# Editing an antibody Fv against a LexA DNA-binding domain protein

The site on this LexA repressor DNA-binding domain-containing protein from Kaistia posed a problem of mixed chemistry. Acidic, basic and hydrophobic side chains lay close together on its helices and loops, so a binder pairing with one charge risked repelling a neighbor. All structures and changes in binding described here were computed, and none was checked by experiment.

Target sequence: MMHRCPCCQHEFADPEPPVGLTRVQARVLRVIKDLIAKRGFSPSYAEICAAAGMPSRSSINRVVCALHERGFINFHPGRARSISIVQQRAAA

Starting Fv: VH: QVQLQQSGAELVKPGASVKLSCKASGYTFTDQSMQWVKQRPGQGLEWIGEILPFYGLINYNQKFKGKATLTVDTSSSTAYMQLSSLTSEDSAVYYCANITPNSAYWGQGTTLTVSS VL: DVVMTQTPLSLPVSLGDQASISCRSSQSLLNYDGNTYLHWYLQKPGQSPKLLIYKVSNRASGVPDRFSGSGSGTDFTLKISRVEAEDLGVYFCSQSGGGPMTFGGGTKLEIK

This is the structural model for those sequences.
């Protein structure tokens, strides 16, 4: 079944079941959490890019889409500083 | 207690540069942004920019790009702002501030006078 | 940049009066995260600014309950229910929701 990514408008097949975050995804999520904790509001993509050591904003957009699809963040495509962290209960 | 201690008043000539300092205590210096604000006598406040020391992230108000340079020394918990090519329009009180959406702590201000 | 417009520029009052200060922004201050990043500061003569109200209506630590903030979107109000001599100074609104932080031009509260 093909799905359309709301962030990037590309069509793609259903993602594989979550087994965990990639190293890059985990780093970006940690950076987003840390920036929000330190400043109290959503970082811009440029700030995430600089803080995570990413080569381009297009790389950040793809990772943000992936984090959203996996339920770690919410955001609004096309709006600056719209990322929020989805609160998760600790698993037993 | 959060405290921001700014360097003393400066009297400088046009065309020179000056480096103002802001020493922070009472919080983990690298964890929060340091912001700089300009206030001319009897006038409003102008935000110059901010630096988040942990990542070295710097955001400038476009009006101050090329005028102001923000740096930090994390070993001394001190933020710096260099102002270059000074003119009389740069005469003002300059504040450093630790501003979050829920709190704000301001230094005492540094008066800069640019005169020939 | 978001332009912040305050009225009045000067507000003479008698002690014990209610005072009301208006702040209007050139665009909505409602952020996607549901917060409105509109704040109020008081700068007393010879002092640095001090935060009074953050995010429209939240009093900062140590701020008396005679100060209250309200508003939404582009229109905001600071009210002082009973003005005291220690309330003299210049009041500023500010926004911090994105782009350069910007401040209103200030309202000078004076006791006549």
């Amino acid at each position: 079944m093909m799905h359309r990514c709301p962030c990037c408008q590309h069509e793609f097949a259903d993602p594989e079941p979550p087994v965990g975050l990639t190293r890059v995804q985990a780093r970006v999520l940690r950076v987003i959490k840390d920036l929000i904790a330190k400043r109290g509001f959503s970082p811009s993509y440029a700030e995430i890019c600089a803080a995570a050591g990413m080569p381009s904003r297009s790389s950040i957009n793809r990772v943000v889409c992936a984090l959203h699809e996996r339920g770690f963040i919410n955001f609004h495509p096309g709006r600056a500083r719209s990322i929020s962290i989805v609160q998760q209960r600790a698993a037993a | 207690q959060v405290q921001l201690q700014q360097s003393g008043a400066e009297l400088v000539k046009p065309g020179a540069s000056v480096k103002l300092s802001c020493k922070a205590s009472g919080y983990t210096f690298t964890d929060q942004s340091m912001q700089w604000v300009k206030q001319r006598p009897g006038q409003g406040l102008e935000w110059i920019g901010e630096i988040l020391p942990f990542y070295g992230l710097i955001n400038y108000n476009q009006k101050f790009k090329g005028k102001a340079t923000l740096t930090v020394d994390t070993s001394s918990s001190t933020a710096y702002m260099q102002l270059s090519s000074l003119t009389s329009e740069d005469s003002a009180v300059y504040y450093c501030a630790n501003i979050t959406p829920n709190s704000a702590y301001w230094g005492q201000g540094t008066t800069l006078t640019v005169s020939s | 940049d978001v332009v912040m417009t305050q009225t009045p520029l000067s507000l003479p009052v008698s002690l014990g009066d209610q005072a009301s200060i208006s702040c209007r922004s050139s665009q909505s201050l409602l952020n996607y995260d549901g917060n409105t990043y509109l704040h109020w500061y008081l700068q007393k003569p010879g002092q640095s600014p001090k935060l009074l109200i953050y995010k429209v209506s939240n009093r900062a630590s140590g701020v008396p309950d005679r100060f209250s903030g309200s508003g939404s979107g582009t229109d905001f109000t600071l009210k002082i229910s009973r003005v005291e001599a220690e309330d003299l100074g210049v009041y500023f609104c500010s926004q911090s929701g994105g782009g350069p932080m910007t401040f209103g031009g200030g309202t000078k509260l004076e006791i006549k």

Numbering is sequential along each chain. Binder residues carry the prefix VH or VL, and unprefixed residues belong to the target. Each design was compared with its parent, the best design up to that point.

## VH L52F and VH F54K

In the comparison of VH L52F plus VH F54K with the starting Fv, the predicted advantage went to the variant. In CDR-H2, VH F52 kept the leucine's contacts with K38 and R39 and also reached L35. VH K54 exchanged packing against K38 for a salt bridge to D34, although its charge now lay near that of K38. New hydrogen bonds joined VH D31 to K38 and VL Y37 to the G40 backbone. Either edit may have helped, and both were carried forward.

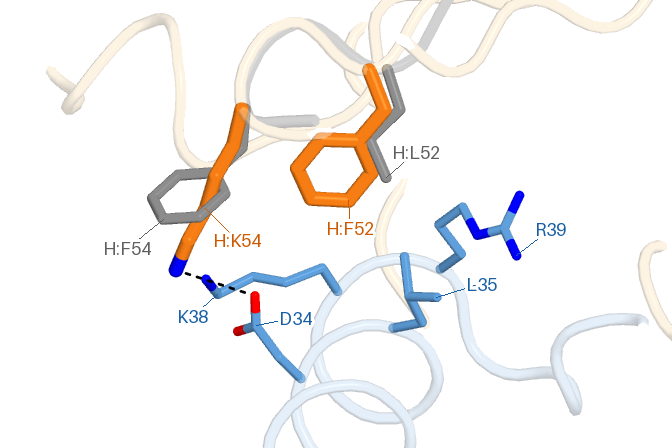
VH L52F and VH F54K beside D34, L35, K38 and R39, with old side chains gray, new ones orange and target residues blue. Dashes in these pictures mark polar contacts in a single prediction; the text goes by what most predictions agree on, which may be fewer bonds.

## VH L57R and VL D33I

The computed effect of VH L57R with VL D33I on binding was strongly unfavorable. VH L57 in CDR-H2 had rested against L35 and E47, while VL D33 in CDR-L1 had only grazed S84. Arginine might in principle have paired with E47, but no reliable complex emerged, and the parent was kept.

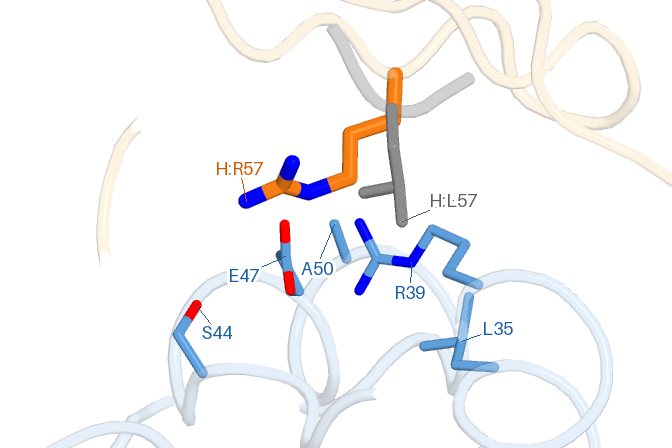
VH L57R overlaid on the parent's pose, near L35, R39 and E47.

## VH P101D and VL Y37V

The binder with VH P101D and VL Y37V was predicted to underperform the parent by far, and its placement was uncertain. VH P101 in CDR-H3 had lain against K38, R39 and G40, and VL Y37 in CDR-L1 had packed against G40 and hydrogen-bonded to its backbone. Valine cannot supply that bond, and aspartate lacks proline's rigid ring, so either edit could have loosened the fit.

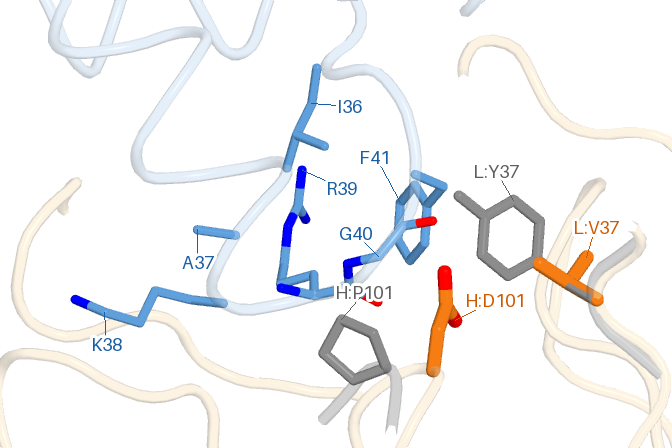
VH P101D and VL Y37V overlaid on the parent's pose, around K38, R39 and G40.

## VH L57P and VL Y32L

With VH L57P and VL Y32L included, the binder was expected to fall far behind the parent. No dependable pose was found. VL Y32 in CDR-L1 had contacted H76, R79 and S82, with a hydrogen bond to R79 that a leucine side chain cannot make. Proline may also have distorted CDR-H2 where VH L57 had met L35 and E47.

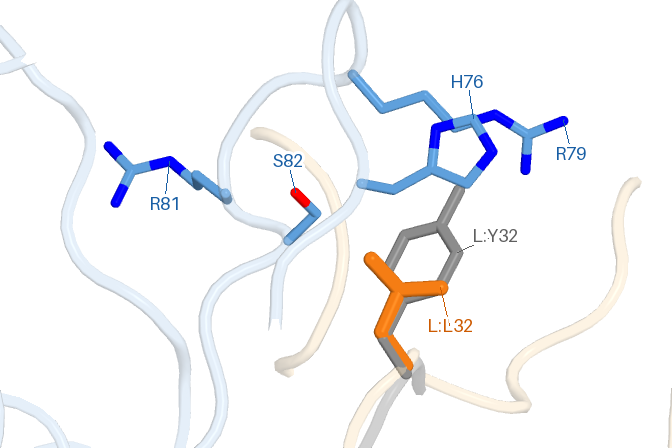
VL Y32L overlaid on the parent's pose, near H76, R79 and S82.

## VH L57N and VL D33T

Set against VH L57N plus VL D33T, the parent held a large predicted advantage. The variant could not be positioned with confidence. Because VL D33 had scarcely touched S84, disruption of leucine's packing against L35 and E47 seemed the likelier cause, although the edits were not separated.

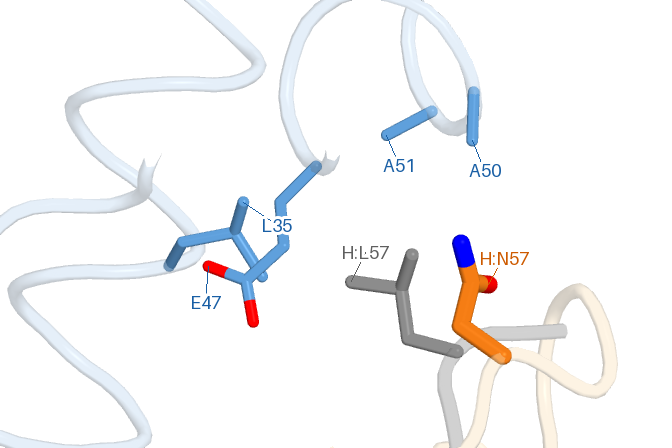
VH L57N overlaid on the parent's pose, near L35, E47, A50 and A51.

## VH E50Q and VL S96E

The modelled effect of VH E50Q with VL S96E was highly unfavorable, and the binding mode was unresolved. VH E50 in CDR-H2 had formed a salt bridge with R39 while lying near E47, so neutralizing it may have cost more attraction than it relieved repulsion. In CDR-L3, VL S96E also put a charge where serine had brushed the nonpolar F41.

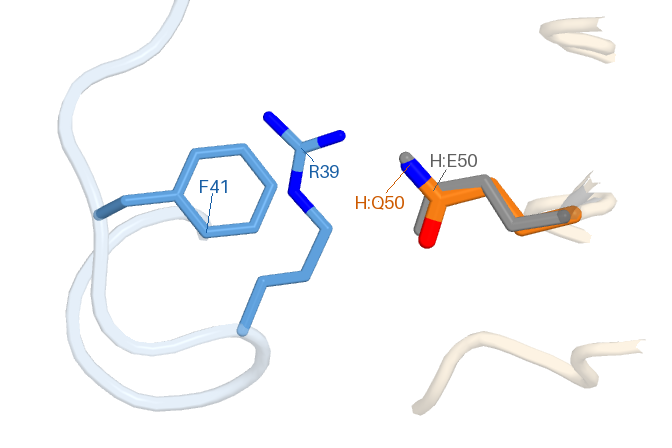
VH E50Q overlaid on the parent's pose, beside R39 and F41.

## VH N59L and VH P101W

The design carrying VH N59L and VH P101W was predicted to bind less well than the parent. In CDR-H2, VH L59 replaced a hydrogen bond to E47 with simple packing. VH W101, despite its size, met only G40, whereas proline had also met K38 and R39. K38 lost its hydrogen bond with VH D31, and new ones from VH Q32 and VH N98 apparently did not compensate.

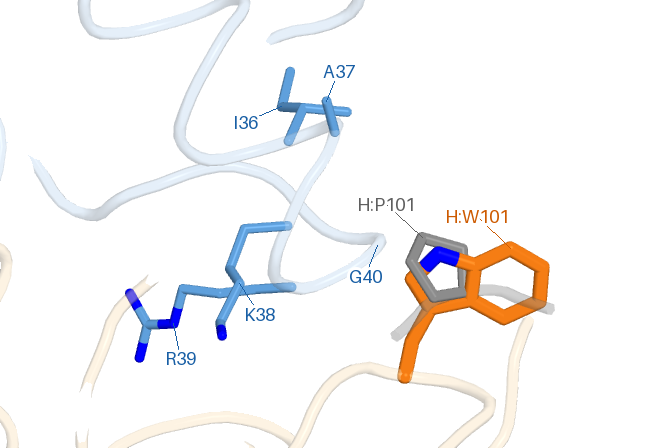
VH P101W beside the target segment from I36 to G40.

## VL S96I and VL G99F

With VL S96I and VL G99F in place, the binder was expected to outbind the parent. Both CDR-L3 positions had been marginal, VL S96 near F41 and VL G99 near R81. Now VL I96 packed against G40 and made a backbone-to-backbone hydrogen bond with F41, while VL F99 lay against F41 and R81. VH W47 and VH E50 also closed on F41, and VH N59 bonded to R81, although VL Y32 released R79. Fuller burial of the F41 ring plausibly explained the gain, and both edits were carried forward.

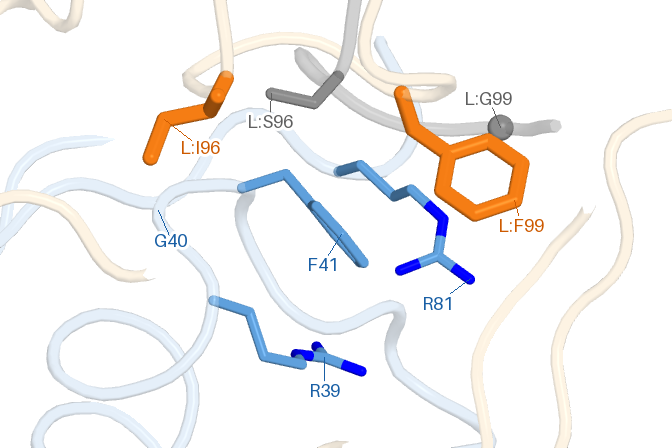
VL S96I and VL G99F with R39, G40, F41 and R81.

## VH T100W and VL D33S

Between VH T100W plus VL D33S and the new parent, the prediction strongly favored the parent. VH T100 in CDR-H3 had packed against K38, which tryptophan hardly touched. The pose shifted, and the faint contacts of VL position 33 moved from S84, I85 and Q87 to I36, I83 and S84. The VH D31 hydrogen bond to K38 disappeared, as did packing of VH S33 with R39 and VH W47 with F41. The bulky indole may have displaced the Fv.

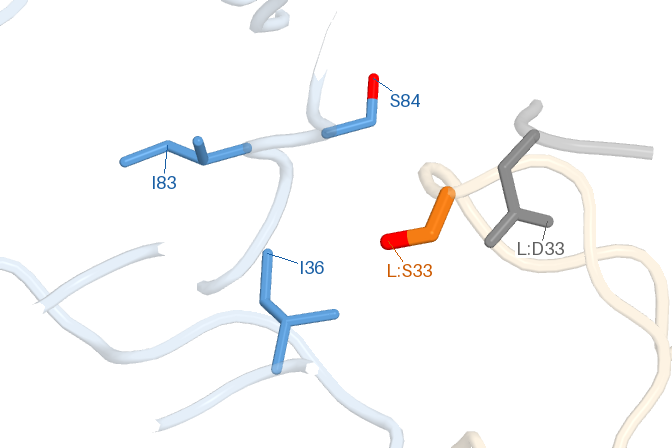
VL D33S near I36, I83 and S84, with the parent overlaid on the variant's pose.

## VH Q32D and VL F99Q

The predicted effect of VH Q32D with VL F99Q was unfavorable. In CDR-H1, VH D32 turned a glancing contact with K38 into a salt bridge. However, VL Q99 kept F41 but lost R81, VH W47 and VH E50 left F41, and VH N59 no longer bonded to R81. These losses apparently outweighed the added charge pair.

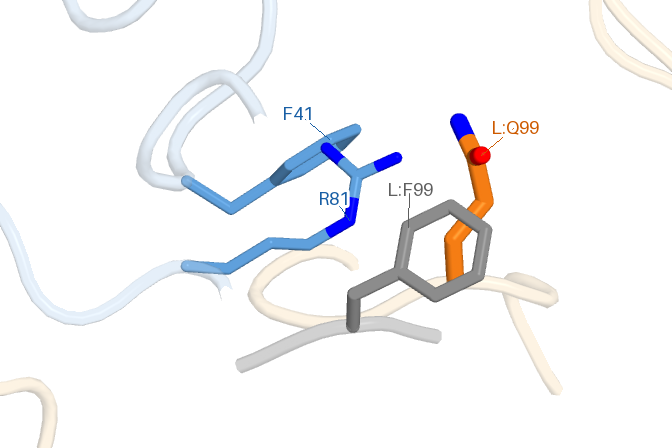
VL F99Q beside F41 and R81.

## VH F52Y and VL D33F

The binder with VH F52Y and VL D33F underperformed the parent in the prediction. VH Y52 gained hydrogen bonds to D34 and K38 and still met L35, but gave up R39. VL F33 packed against V86, where aspartate had only skimmed nearby residues. Lost R39 packing or the cost of burying a hydroxyl may have mattered, but the contacts gave no clear explanation.

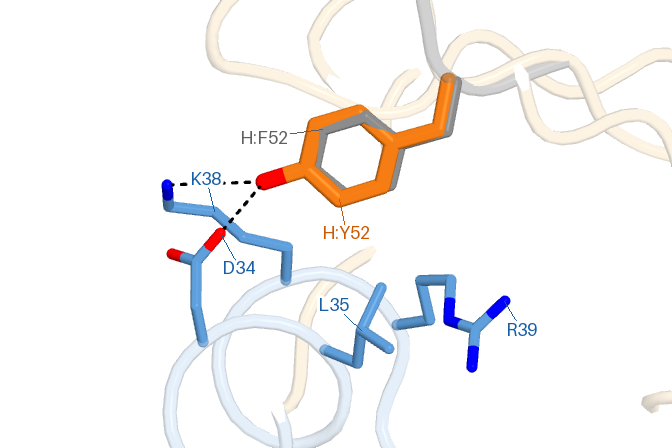
VH F52Y among D34, L35, K38 and R39.

## VH D31Y and VL F99W

Once VH D31Y and VL F99W were included, the binder was expected to trail the parent. In CDR-H1, VH Y31 removed a negative charge near D34 and kept the backbone hydrogen bond to K38, but forfeited the salt bridge with that lysine. VL W99 still covered F41 and R81, yet VL I96 lost its G40 packing and its bond to F41, perhaps because the larger ring nudged the loop.

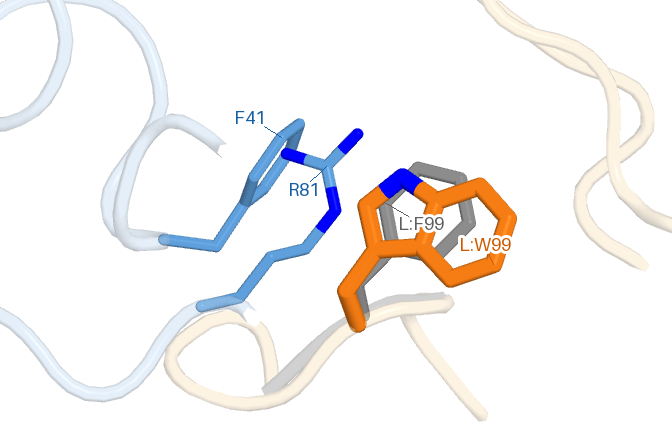
VL F99W beside F41 and R81.

## VH P101V and VL F99N

Against VH P101V plus VL F99N, the computed advantage lay with the parent by a wide margin. The variant gave no trustworthy pose. Proline had contacted A37 and G40, and phenylalanine F41 and R81, so the pair probably weakened two holds on the same target loop.

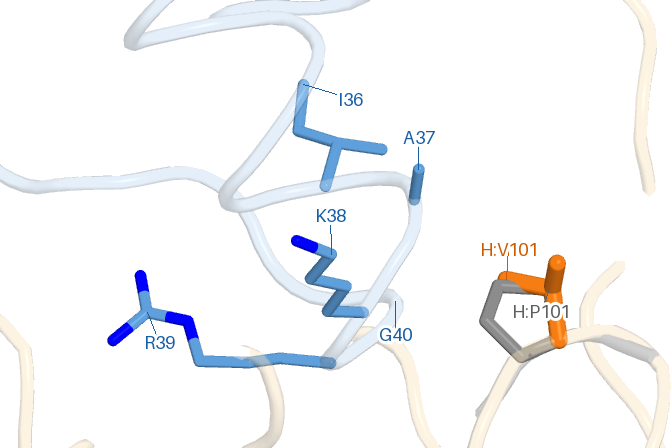
VH P101V overlaid on the parent's pose, along I36 to G40.

## VH L57M and VL Q27L

VH L57M with VL Q27L had an unfavorable predicted effect on binding. Methionine preserved leucine's contacts with L35 and E47, while the CDR-L1 edit removed a faint contact with R79. Elsewhere, VH E50 gained packing with R39 and VL I96 lost it with G40. These small changes did not readily explain the result.

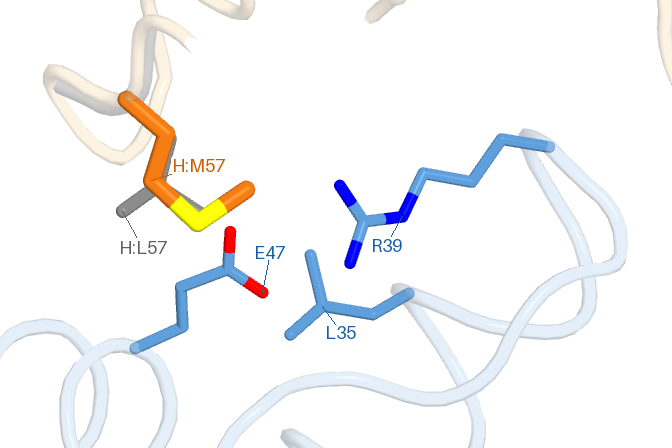
VH L57M near L35, R39 and E47.

## VL Y32S and VL Y37N

The binder with VL Y32S and VL Y37N was predicted to outbind the parent. In that parent, VL Y32 packed only against N74, and VL Y37 merely grazed I36 and G40. VL S32 instead hydrogen-bonded to S84, while VL N37 stayed lightly against G40. VH E50 gained packing with R39, although VH P101 lost A37 and VL I96 lost G40. Small polar groups may have suited this edge better than underused rings, and both edits were carried forward.

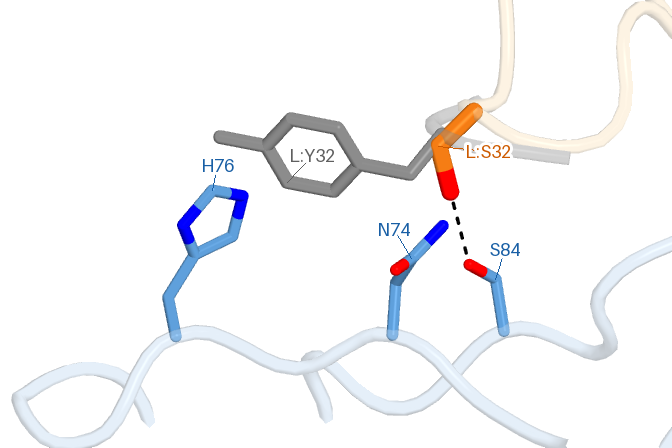
VL Y32S with N74, H76 and S84.

## VH N102Y and VL D33N

With VH N102Y and VL D33N included, the binder was expected to track the new parent closely. Neither side chain at VH position 102, in CDR-H3, engaged the target consistently. Unlike the loosely placed aspartate, VL N33 packed against I85 and hydrogen-bonded to its backbone, and VL N37 bonded to the G40 backbone. These additions brought no evident benefit, and the parent was kept.

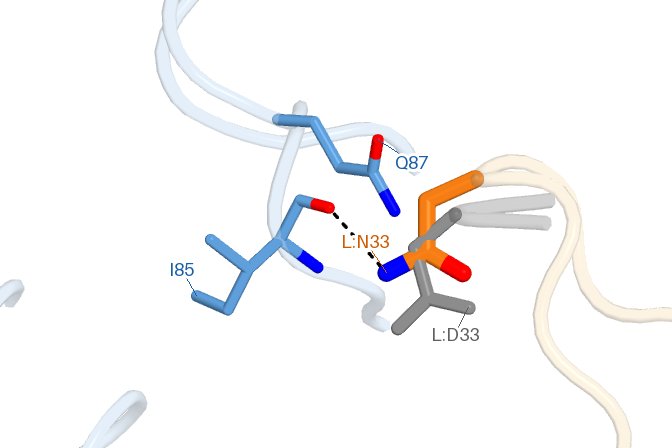
VL D33N beside I85 and Q87.

## VH Q32N and VL D33N

VH Q32N plus VL D33N versus the parent was a predicted tie. VH N32 remained as marginal to K38 as glutamine had been, and VL N33 again bonded to and packed against I85. VH D31 lost both its K38 salt bridge and its proximity to D34, and VH E50 lost packing with R39, so gains and losses may have cancelled.

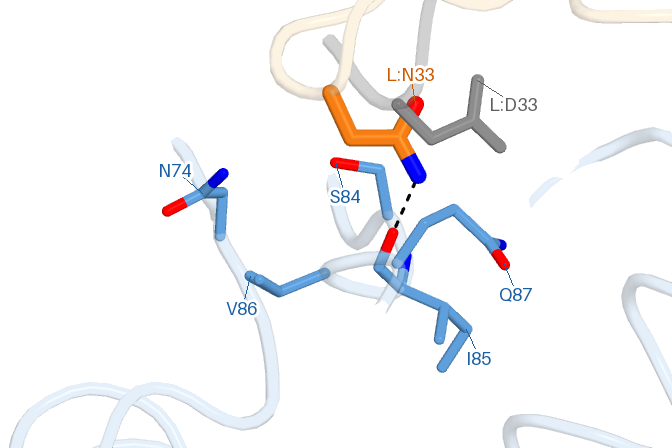
VL D33N, from the design with VH Q32N, near S84, I85 and Q87.

## VL D33N and VL G98L

The computed effect of VL D33N with VL G98L was essentially null. The hydrogen bond to the I85 backbone recurred, while VL L98 in CDR-L3, like glycine, only brushed F41. VH W47 and VL M101 ceased to pack against F41, possibly offsetting the new bond. Neither edit was retained.

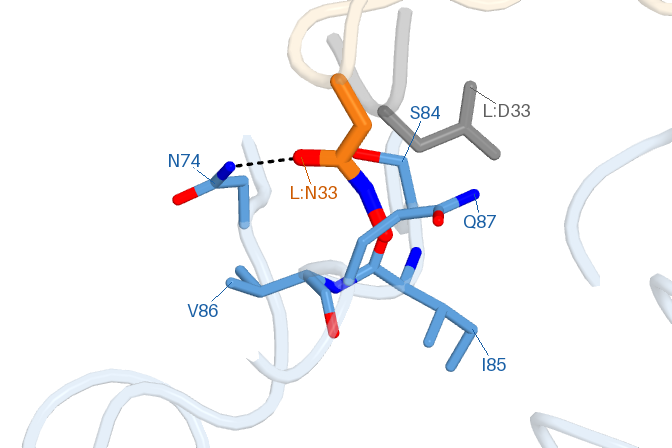
VL D33N, from the design with VL G98L, near S84, I85 and Q87.

## The final design and the target's preferences

The best design combined VH L52F and VH F54K with VL Y32S, VL Y37N, VL S96I and VL G99F. It was predicted to bind far better than the starting Fv, through a confidently modelled interface.

Final Fv: VH: QVQLQQSGAELVKPGASVKLSCKASGYTFTDQSMQWVKQRPGQGLEWIGEIFPKYGLINYNQKFKGKATLTVDTSSSTAYMQLSSLTSEDSAVYYCANITPNSAYWGQGTTLTVSS VL: DVVMTQTPLSLPVSLGDQASISCRSSQSLLNSDGNTNLHWYLQKPGQSPKLLIYKVSNRASGVPDRFSGSGSGTDFTLKISRVEAEDLGVYFCSQIGGFPMTFGGGTKLEIK

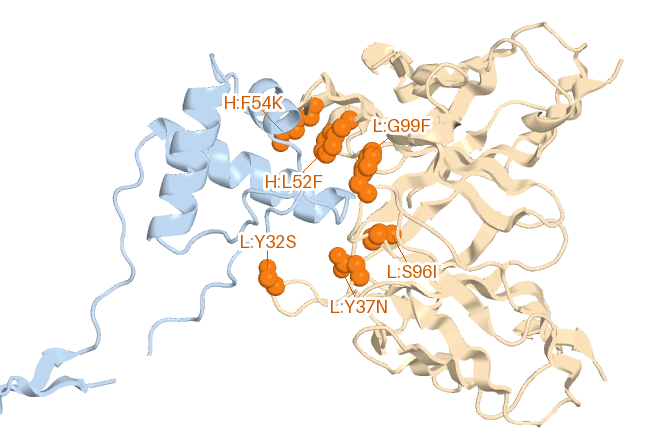
The final complex, with the target pale blue, the binder pale orange and side chains that differ from the start as orange spheres.

Along the target's helices, the predictions favored matched charges around a hydrophobic center. VH D31 paired with K38, VH E50 with R39 and VH K54 with D34, each despite a nearby like charge. VH F52, VH Y55 and VH L57 covered L35, and the amide of VH N59 linked E47 and R81. At the loops, the preferred arrangement was compact VH T100 and VH P101 beside K38 and G40, phenylalanine at VL 99 against F41 and R81 with isoleucine at VL 96, and small polar residues at VL 32 and VL 37.

The predictions disfavored designs that replaced VH L57, VH P101 or VL F99, removed the charge of VH D31 or VH E50, or introduced tryptophan into either CDR3. Extra hydrogen bonds and salt bridges did not reliably improve predicted binding. Because every design changed two residues, these preferences were better established for combinations than for any single position.